Designing an antibody Fv against a cyclophilin-like protein

The target is a cyclophilin-like domain-containing protein from an unclassified Tessaracoccus.

Target sequence: MTLRFLTAFALTAVAATVSACSTAGGSEMTLDLSLNTTPAMVAQLPDTLSFSDRMGTAQVAQLPDALNVAGDPMTNYEPGDVGYSPVERSLVVFLTAGAGEAAADLVKVGRVDSGLGDLSNCVLDCEVALVSTVTPTVS

Starting design: VH: EVQLVESGGGLVQPGGSLRLSCAASGFTLSEHSLSWVRQAPGKGLEWVATIYGSKGVAYYLDSVKGRFTISRDSSKNTLYLQMNSLRAEDTAVYYCAPSPNSPLGYWGQGTLVTVSS VL: DIQMTQSPSSLSASVGDRVTITCKASQNTDNPVAWYQQKPGKAPKTLIYLTSILQTGVPSRFSGSGSGTDFTLTISSLQPEDFATYFCLQDSGESSTFGQGTKVEIK

Predicted structure:
């Protein structure tokens, strides 16, 4: 009568702390604004932006000074895409995918790297700190 | 009502110093990029310096680098130009203006700086 | 070393004329141009910023266009109050360079 003990020690360090969501104020966002931009343009951005919902499609923040962004108009968009509207002098952060009118006046300037989830619950005048912005290499 | 008002001009000897002020009202100066532009008597416009954005990065005309410093005081909503080692060729009316990318189209009325022995 | 060359240096035109002022950059930098109006003894006034955006309060007879090295200010129908000197400015986002100016005289 021989008892064999089989000890399988599975090394499962699942430290998947999925951040469920940040629901409170003090939102932070990291942007990659390297498309159709220059370092001087990105340096003009304030430390915080005030976003408001646009029909559930996007979050929009007006800038104090204009950016000189040039490029082809956007024809489609996906969640996290960032456009610039010269007409409105605004950054437009898309929450949904689509095409057509919502992108018609926009030039794509980059994407959200992090913080998009917190922004999706904004209705009006939500202040968001821009923690890090990726700038194009100076030429 | 948006206004920019320059002050601090005057007569100064070569090698002297002056500090120009530009008091802003009707908007928060530190949110915008602002410039100093000068005009010698009977001449065209010459850009002197710009301070950009909320971070306050500054750029200068080559001939004034090291002699002039653009700065601002957010608590007083005022832009400054500190001018040191002044030369006769610095004689001009000095204007305070929003940078060219600003929707603010208002210029100050200017302040005269005369550098003469 | 960007230089902005305006042409003409002066012009005379009648009320109602279409007036075109050009500004040429010494290099193609893709930087925008602004346009300013100055009357004698007065501070300059912004007409156009970012090459083609009309400043608030400026009449729609003024327009700006251009790209590369060639930029234009157009007055579609000259008015008596448009008698002034006009300057272009190219803004690199680090430095700025004015053109030499164009004096517009009526008649």
């Amino acid at each position: 009568m021989t008892l064999r003990f089989l000890t399988a020690f599975a090394l499962t360090a699942v430290a998947a702390t999925v951040s469920a969501c940040s629901t409170a104020g003090g939102s932070e966002m990291t942007l990659d604004l390297s498309l159709n931009t220059t370092p001087a343009m990105v340096a003009q951005l304030p430390d915080t932006l005030s976003f408001s919902d646009r029909m559930g499609t996007a979050q929009v923040a007006q800038l104090p000074d204009a950016l000189n962004v040039a490029g082809d108009p956007m024809t489609n968009y996906e969640p996290g895409d960032v456009g610039y509207s010269p007409v409105e002098r605004s950054l437009v952060v898309f929450l949904t995918a689509g095409a057509g009118e919502a992108a018609a006046d926009l030039v794509k300037v980059g994407r959200v790297d992090s913080g998009l989830g917190d922004l999706s619950n904004c209705v009006l005048d939500c202040e968001v700190a821009l923690v890090s912005t990726v700038t194009p290499t100076v030429s | 009502e948006v206004q920019l008002v320059e002050s601090g001009g005057g007569l100064v000897q070569p090698g002297g110093s002056l500090r120009l002020s530009c008091a802003a009202s009707g908007f928060t100066l530190s949110e915008h990029s602002l410039s100093w532009v000068r005009q010698a008597p009977g001449k065209g416009l010459e850009w002197v310096a710009t301070i950009y954005g909320s971070k306050g990065v500054a750029y200068y005309l080559d001939s004034v680098k090291g002699r002039f410093t653009i700065s601002r005081d957010s608590s007083k909503n005022t832009l400054y130009l500190q001018m040191n080692s002044l030369r006769a060729e610095d004689t001009a009316v000095y204007y305070c203006a929003p940078s060219p990318n600003s929707p603010l189209g208002y210029w100050g009325q200017g302040t005269l700086v005369t550098v003469s022995s | 070393d960007i230089q902005m060359t305006q042409s003409p240096s002066s012009l005379s035109a009648s009320v109602g004329d279409r007036v075109t002022i050009t500004c040429k950059a010494s290099q193609n930098t893709d930087n925008p141009v602004a346009w300013y109006q100055q009357k004698p003894g007065k501070a300059p006034k912004t007409l156009i910023y970012l090459t083609s955006i009309l400043q608030t309060g400026v009449p729609s007879r003024f327009s700006g266009s251009g790209s590369g090295t060639d930029f234009t200010l157009t007055i579609s129908s000259l008015q008596p109050e448009d008698f002034a000197t006009y300057f272009c400015l190219q803004d690199s986002g680090e430095s700025s360079t004015f053109g030499q100016g164009t004096k517009v005289e009526i008649k």

Binder residues are marked VH or VL, and numbering runs sequentially along each chain. The structures are predicted, and every binding outcome is computed from them rather than measured.

In the starting design, VH Glu31 and His32 rest against target Pro64, while VH His32, Ser33 and Ser102 hydrogen-bond to Asp65 in the same target loop. VH Tyr52 meets target Gln44 on a helix, VH Ser54 touches target Pro46, and VH Lys55 forms a salt bridge with target Asp47. VH Asn101 bonds to target Gln44 and Ala66, and VH Pro103 lies against target Arg89. Between them, VL Pro32 and Leu50 cover target Ala66 and Asn68. Each step is built on and compared with the reference, the best design so far.

Step 1. VH Pro103, in CDR-H3, lies against target Arg89. What does VH P103V do? Prediction: The modelled interaction gets much weaker, and the starting design remains the reference. No reliable bound arrangement emerges. Valine is similar in size but lacks the ring that restrains the backbone, so proline may be holding this loop in shape.

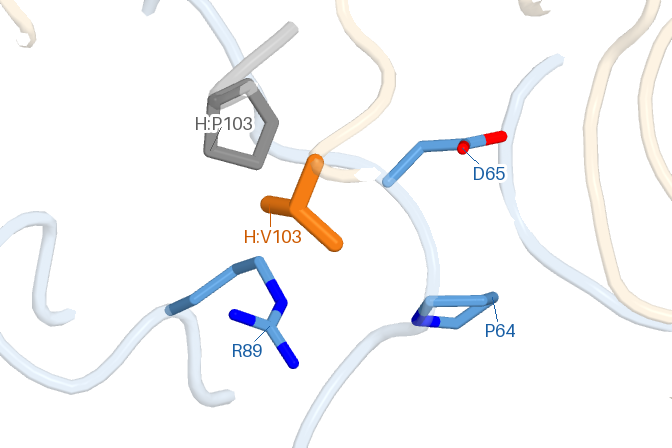
VH P103V near target Pro64, Asp65 and Arg89, with the old side chain gray, the new one orange and target residues blue. Dashes in these pictures mark polar contacts in a single prediction; the text counts only contacts that most of the models share.

Step 2. VL Tyr49 is a framework residue with no consistent target contact. How does VL Y49M fare? Prediction: Predicted binding is improved, and the substitution is carried forward. Methionine just grazes target Ala66. Its flexible, nonpolar side chain may fit the edge of the interface more easily, though so faint a contact hardly explains the gain.

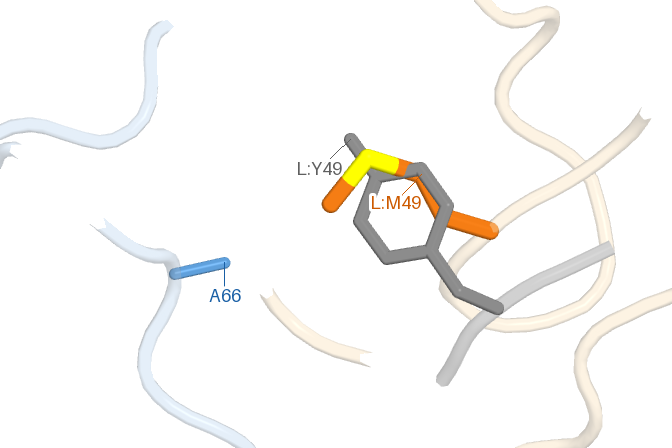
VL Y49M beside target Ala66.

Step 3. VH Ser33, in CDR-H1, hydrogen-bonds to target Asp65 through its backbone. What happens when VH S33G removes the side chain? Prediction: The modelled interaction gets stronger, so Gly33 joins the reference. The backbone bond survives, while a contact between VH Pro103 and target Pro64 is lost. Glycine probably leaves more room for the target aspartate to settle against the backbone.

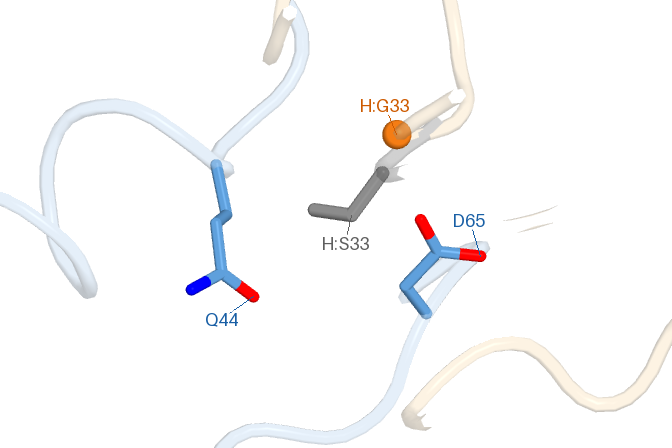
VH S33G with target Gln44 and Asp65.

Step 4. VL Asn31, in CDR-L1, only brushes target Asn68. Does the nonpolar substitution VL N31L matter? Prediction: Predicted binding is essentially unchanged, and the reference keeps asparagine. Leucine makes the same glancing contact, which suggests that polarity counts for little at this peripheral position.

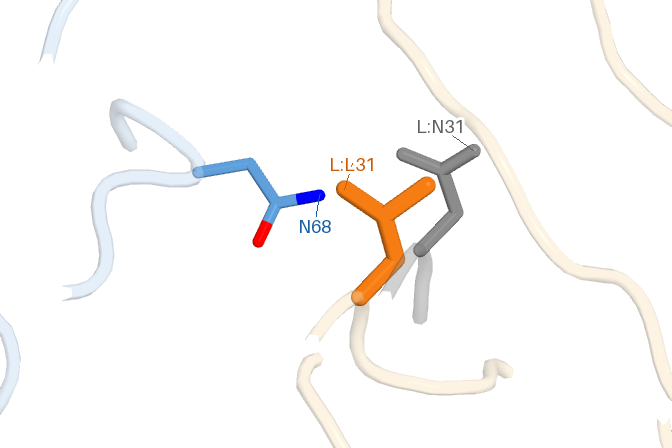
VL N31L beside target Asn68.

Step 5. VH Ser102, in CDR-H3, hydrogen-bonds to target Asp65. What comes of adding a positive charge with VH S102K? Prediction: Predicted binding is sharply reduced, and serine stays. The Fv can no longer be placed on the target with confidence. Although lysine can pair with aspartate, it is probably too long for a space that suits a short, hydroxyl-bearing side chain.

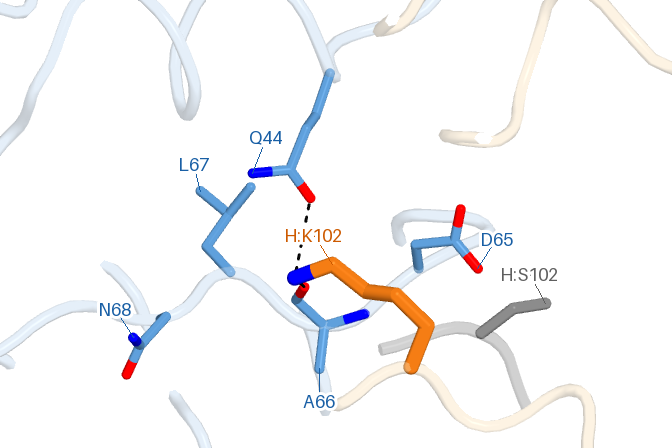
VH S102K among target Gln44, Asp65, Ala66, Leu67 and Asn68.

Step 6. VH Glu31 rests on target Pro64, VH Ser99 grazes target Asp65, and VL Pro32 lies against target Asn68. How do VH E31I, VH S99F and VL P32I fare together? Prediction: The modelled interaction gets far weaker, and none is kept. The variant has no dependable docking position. Phenylalanine may crowd target Asp65, or losing proline may reshape CDR-L1, but the effects cannot be separated.

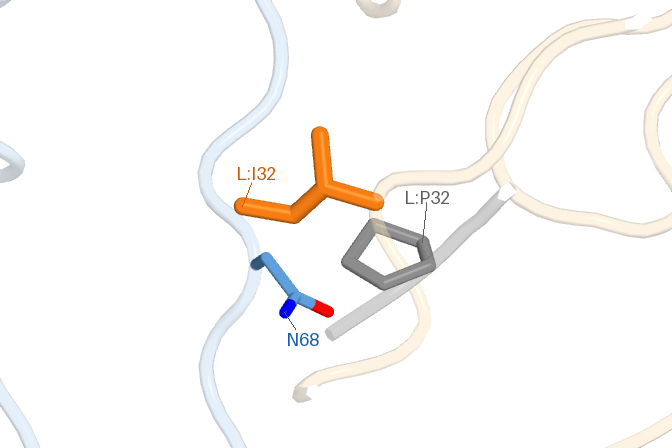
VL P32I near target Asn68, with the variant overlaid on the earlier design's pose.

Step 7. VH Tyr52, in CDR-H2, leans on target Gln44. What does the smaller ring of VH Y52H change? Prediction: The modelled interaction stays about as strong, and tyrosine remains in the reference. Histidine also leans on target Gln44, so this contact apparently needs neither tyrosine's hydroxyl nor its full size.

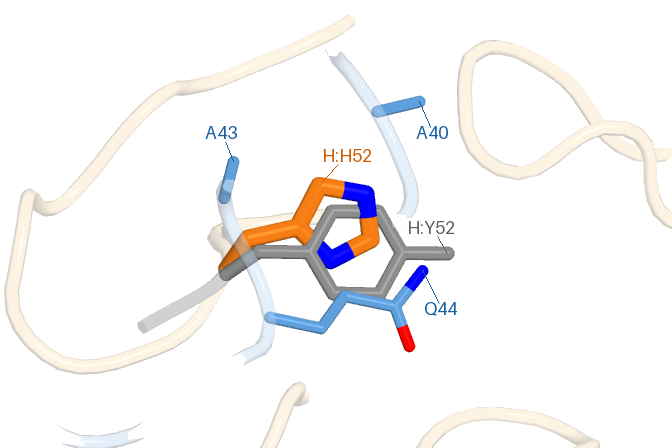
VH Y52H facing target Ala40, Ala43 and Gln44.

Step 8. The backbone of VH Gly33 bonds to target Asp65. What is the effect of VH G33D? Prediction: Predicted binding is greatly reduced, so glycine is retained. No convincing complex is modelled. Aspartate likely adds both bulk and a repelling charge beside target Asp65, consistent with the earlier preference for glycine over serine.

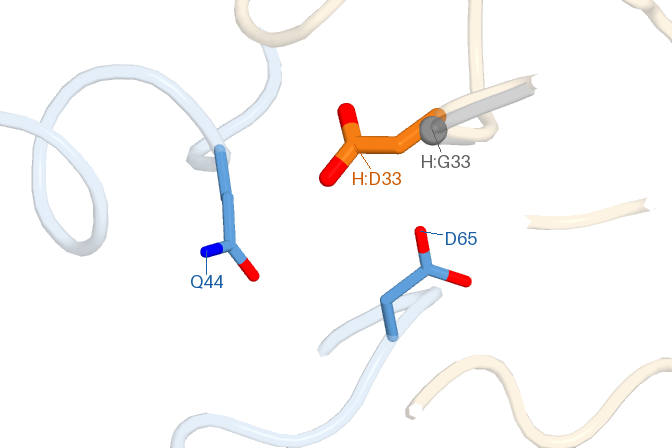
VH G33D near target Gln44 and Asp65, superimposed on the earlier design's pose.

Step 9. VH Val57 touches target Ala43, and VH Pro103 touches target Arg89. VH Asn101 hydrogen-bonds to target Gln44 and to the backbone of target Ala66, a residue it also rests against. What follows from combining VH V57I, N101G and P103L? Prediction: A much weaker modelled interaction leaves the reference as it is. The binding position becomes uncertain. Losing proline is a plausible cause given step 1, and glycine removes asparagine's side-chain bonds, but no single substitution can be blamed.

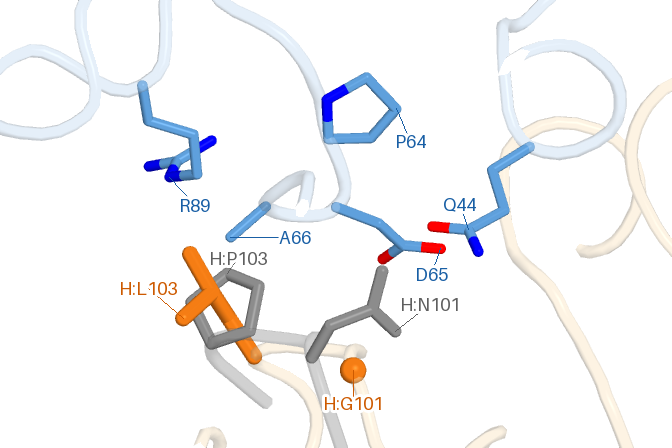
VH N101G and P103L with target Gln44, Pro64, Asp65, Ala66 and Arg89.

Step 10. In the current reference, VH Lys55 has no persistent target contact, VL Asp30 skims target Asn68, and VL Glu94 skims target Ala40. What do VH K55E, VL D30E and VL E94D do together? Prediction: Predicted binding is steeply reduced, and all three are dropped. No trustworthy pose results, and the faint original contacts do not explain why. The charge reversal might repel target Asp47, the lysine's partner in the starting design, but it is not tested alone.

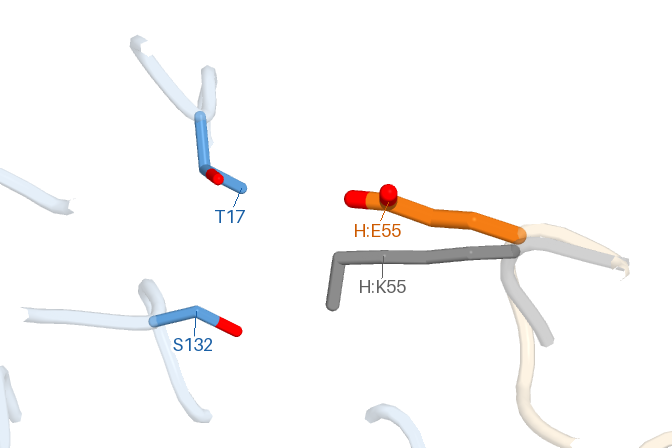
VH K55E with target Thr17 and Ser132, overlaid on the earlier design's pose.

Step 11. VL Ser52, in CDR-L2, makes no lasting contact with the target. How does VL S52G compare? Prediction: Predicted binding is about the same, and the reference stands. Glycine makes no lasting contact either, so this position probably lies outside the interface.

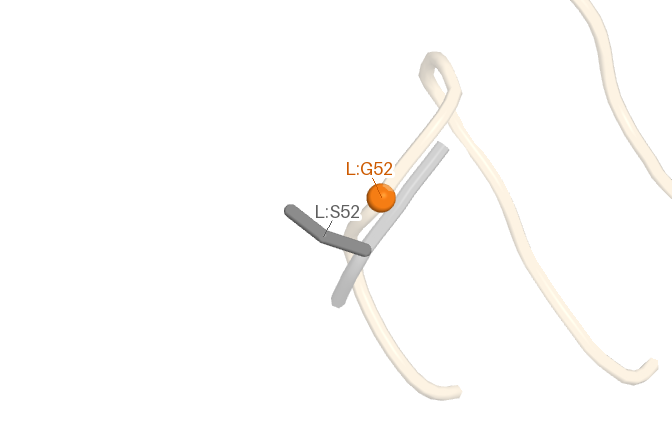
VL S52G, with no target residue near enough to draw.

Step 12. VH Tyr52 leans on target Gln44, VH Ser54 now hydrogen-bonds to target Asp47, and VH Ser102 bonds to target Asp65. What results from VH Y52L, S54F and S102T together? Prediction: The modelled interaction gets stronger, and all three enter the reference. Leucine touches target Ala40 and Gln44. Phenylalanine gives up serine's bond and spreads across target Gln44, Leu45, Pro46 and Pro64. Threonine keeps the bond to target Asp65 and also presses against it. Elsewhere, VH Lys55 gains packing and a backbone-to-backbone bond with target Ala43, while VH Asn101 loses its bond to target Gln44. Broader nonpolar coverage is a likely reason for the gain, though the credit belongs to the set.

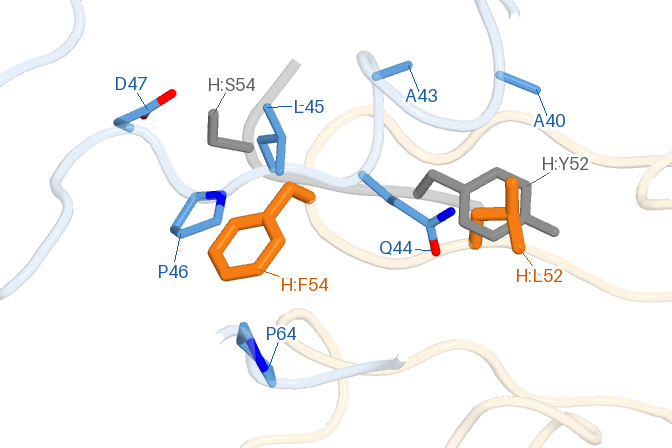
VH S54F and Y52L with target Ala40, Ala43, Gln44, Leu45, Pro46, Asp47 and Pro64.

Step 13. VH Asn101 rests on target Ala66, and their backbones share a hydrogen bond. What does the similarly shaped side chain of VH N101D do? Prediction: Predicted binding is heavily reduced, and asparagine stays. The variant finds no well-defined place on the target. With shape nearly conserved, the likely cause is a negative charge near target Asp65, or the loss of the amide's hydrogen-bond donor.

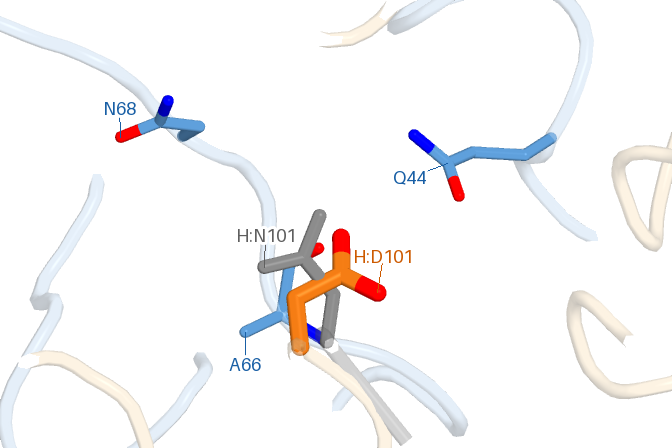
VH N101D near target Gln44, Ala66 and Asn68, superimposed on the earlier design's pose.

Step 14. VH Pro103 still lies against target Arg89. What happens when VH P103D places an opposite charge beside that arginine? Prediction: The modelled interaction gets weaker, and proline is kept. Aspartate makes only marginal contact with target Arg89, and no salt bridge appears. As with valine, the loss of proline's shape and rigidity probably accounts for the decline.

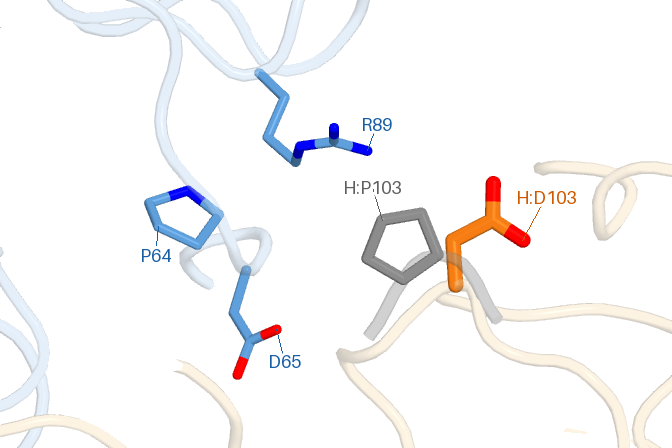
VH P103D near target Pro64, Asp65 and Arg89.

The best design is the reference from step 12, carrying VL Y49M and VH S33G, Y52L, S54F and S102T. Its predicted binding is greatly improved over the start, and its interface is modelled with confidence.

Final design: VH: EVQLVESGGGLVQPGGSLRLSCAASGFTLSEHGLSWVRQAPGKGLEWVATILGFKGVAYYLDSVKGRFTISRDSSKNTLYLQMNSLRAEDTAVYYCAPSPNTPLGYWGQGTLVTVSS VL: DIQMTQSPSSLSASVGDRVTITCKASQNTDNPVAWYQQKPGKAPKTLIMLTSILQTGVPSRFSGSGSGTDFTLTISSLQPEDFATYFCLQDSGESSTFGQGTKVEIK

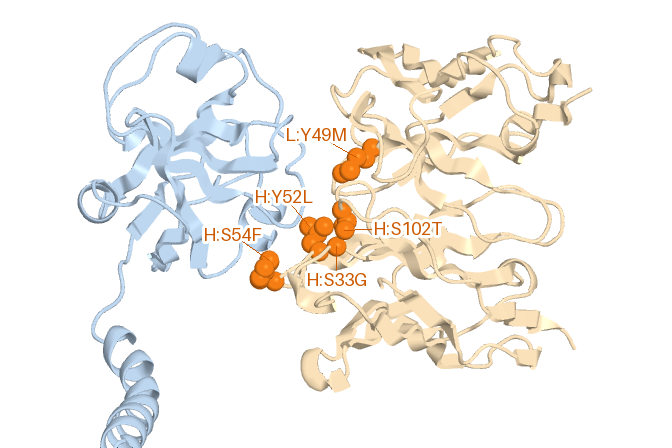
The whole final complex, with the target pale blue, the binder pale orange and side chains that differ from the start as orange spheres.

The predictions favor a binder that surrounds target Asp65 with hydrogen bonds, here from VH His32, the backbone of VH Gly33 and a small hydroxyl-bearing residue, serine or threonine, at VH 102. Beside these, they favor neutral VH Asn101 against target Ala66 and rigid VH Pro103 against target Arg89.

On the target helix and the nearby Pro46 and Pro64, nonpolar VH Leu52 and Phe54 are favored, at least in combination with VH Thr102. VH Lys55 bonds to target Ala43 and forms a salt bridge with target Asp47 in the final model. At the edge, VL Pro32 meets target Asn68, VL Leu50 meets target Ala66, and methionine is preferred to tyrosine at VL 49.

The predictions argue against acidic residues at VH 33 and 101, lysine at VH 102, and replacing VH Pro103. Bulk at VH 99 and a negative charge at VH 55 are also suspect, though each is tried only in combination. Placing an opposite charge next to target Asp65 or Arg89 does not improve predicted binding in either case tried, which suggests that fit comes first at this site.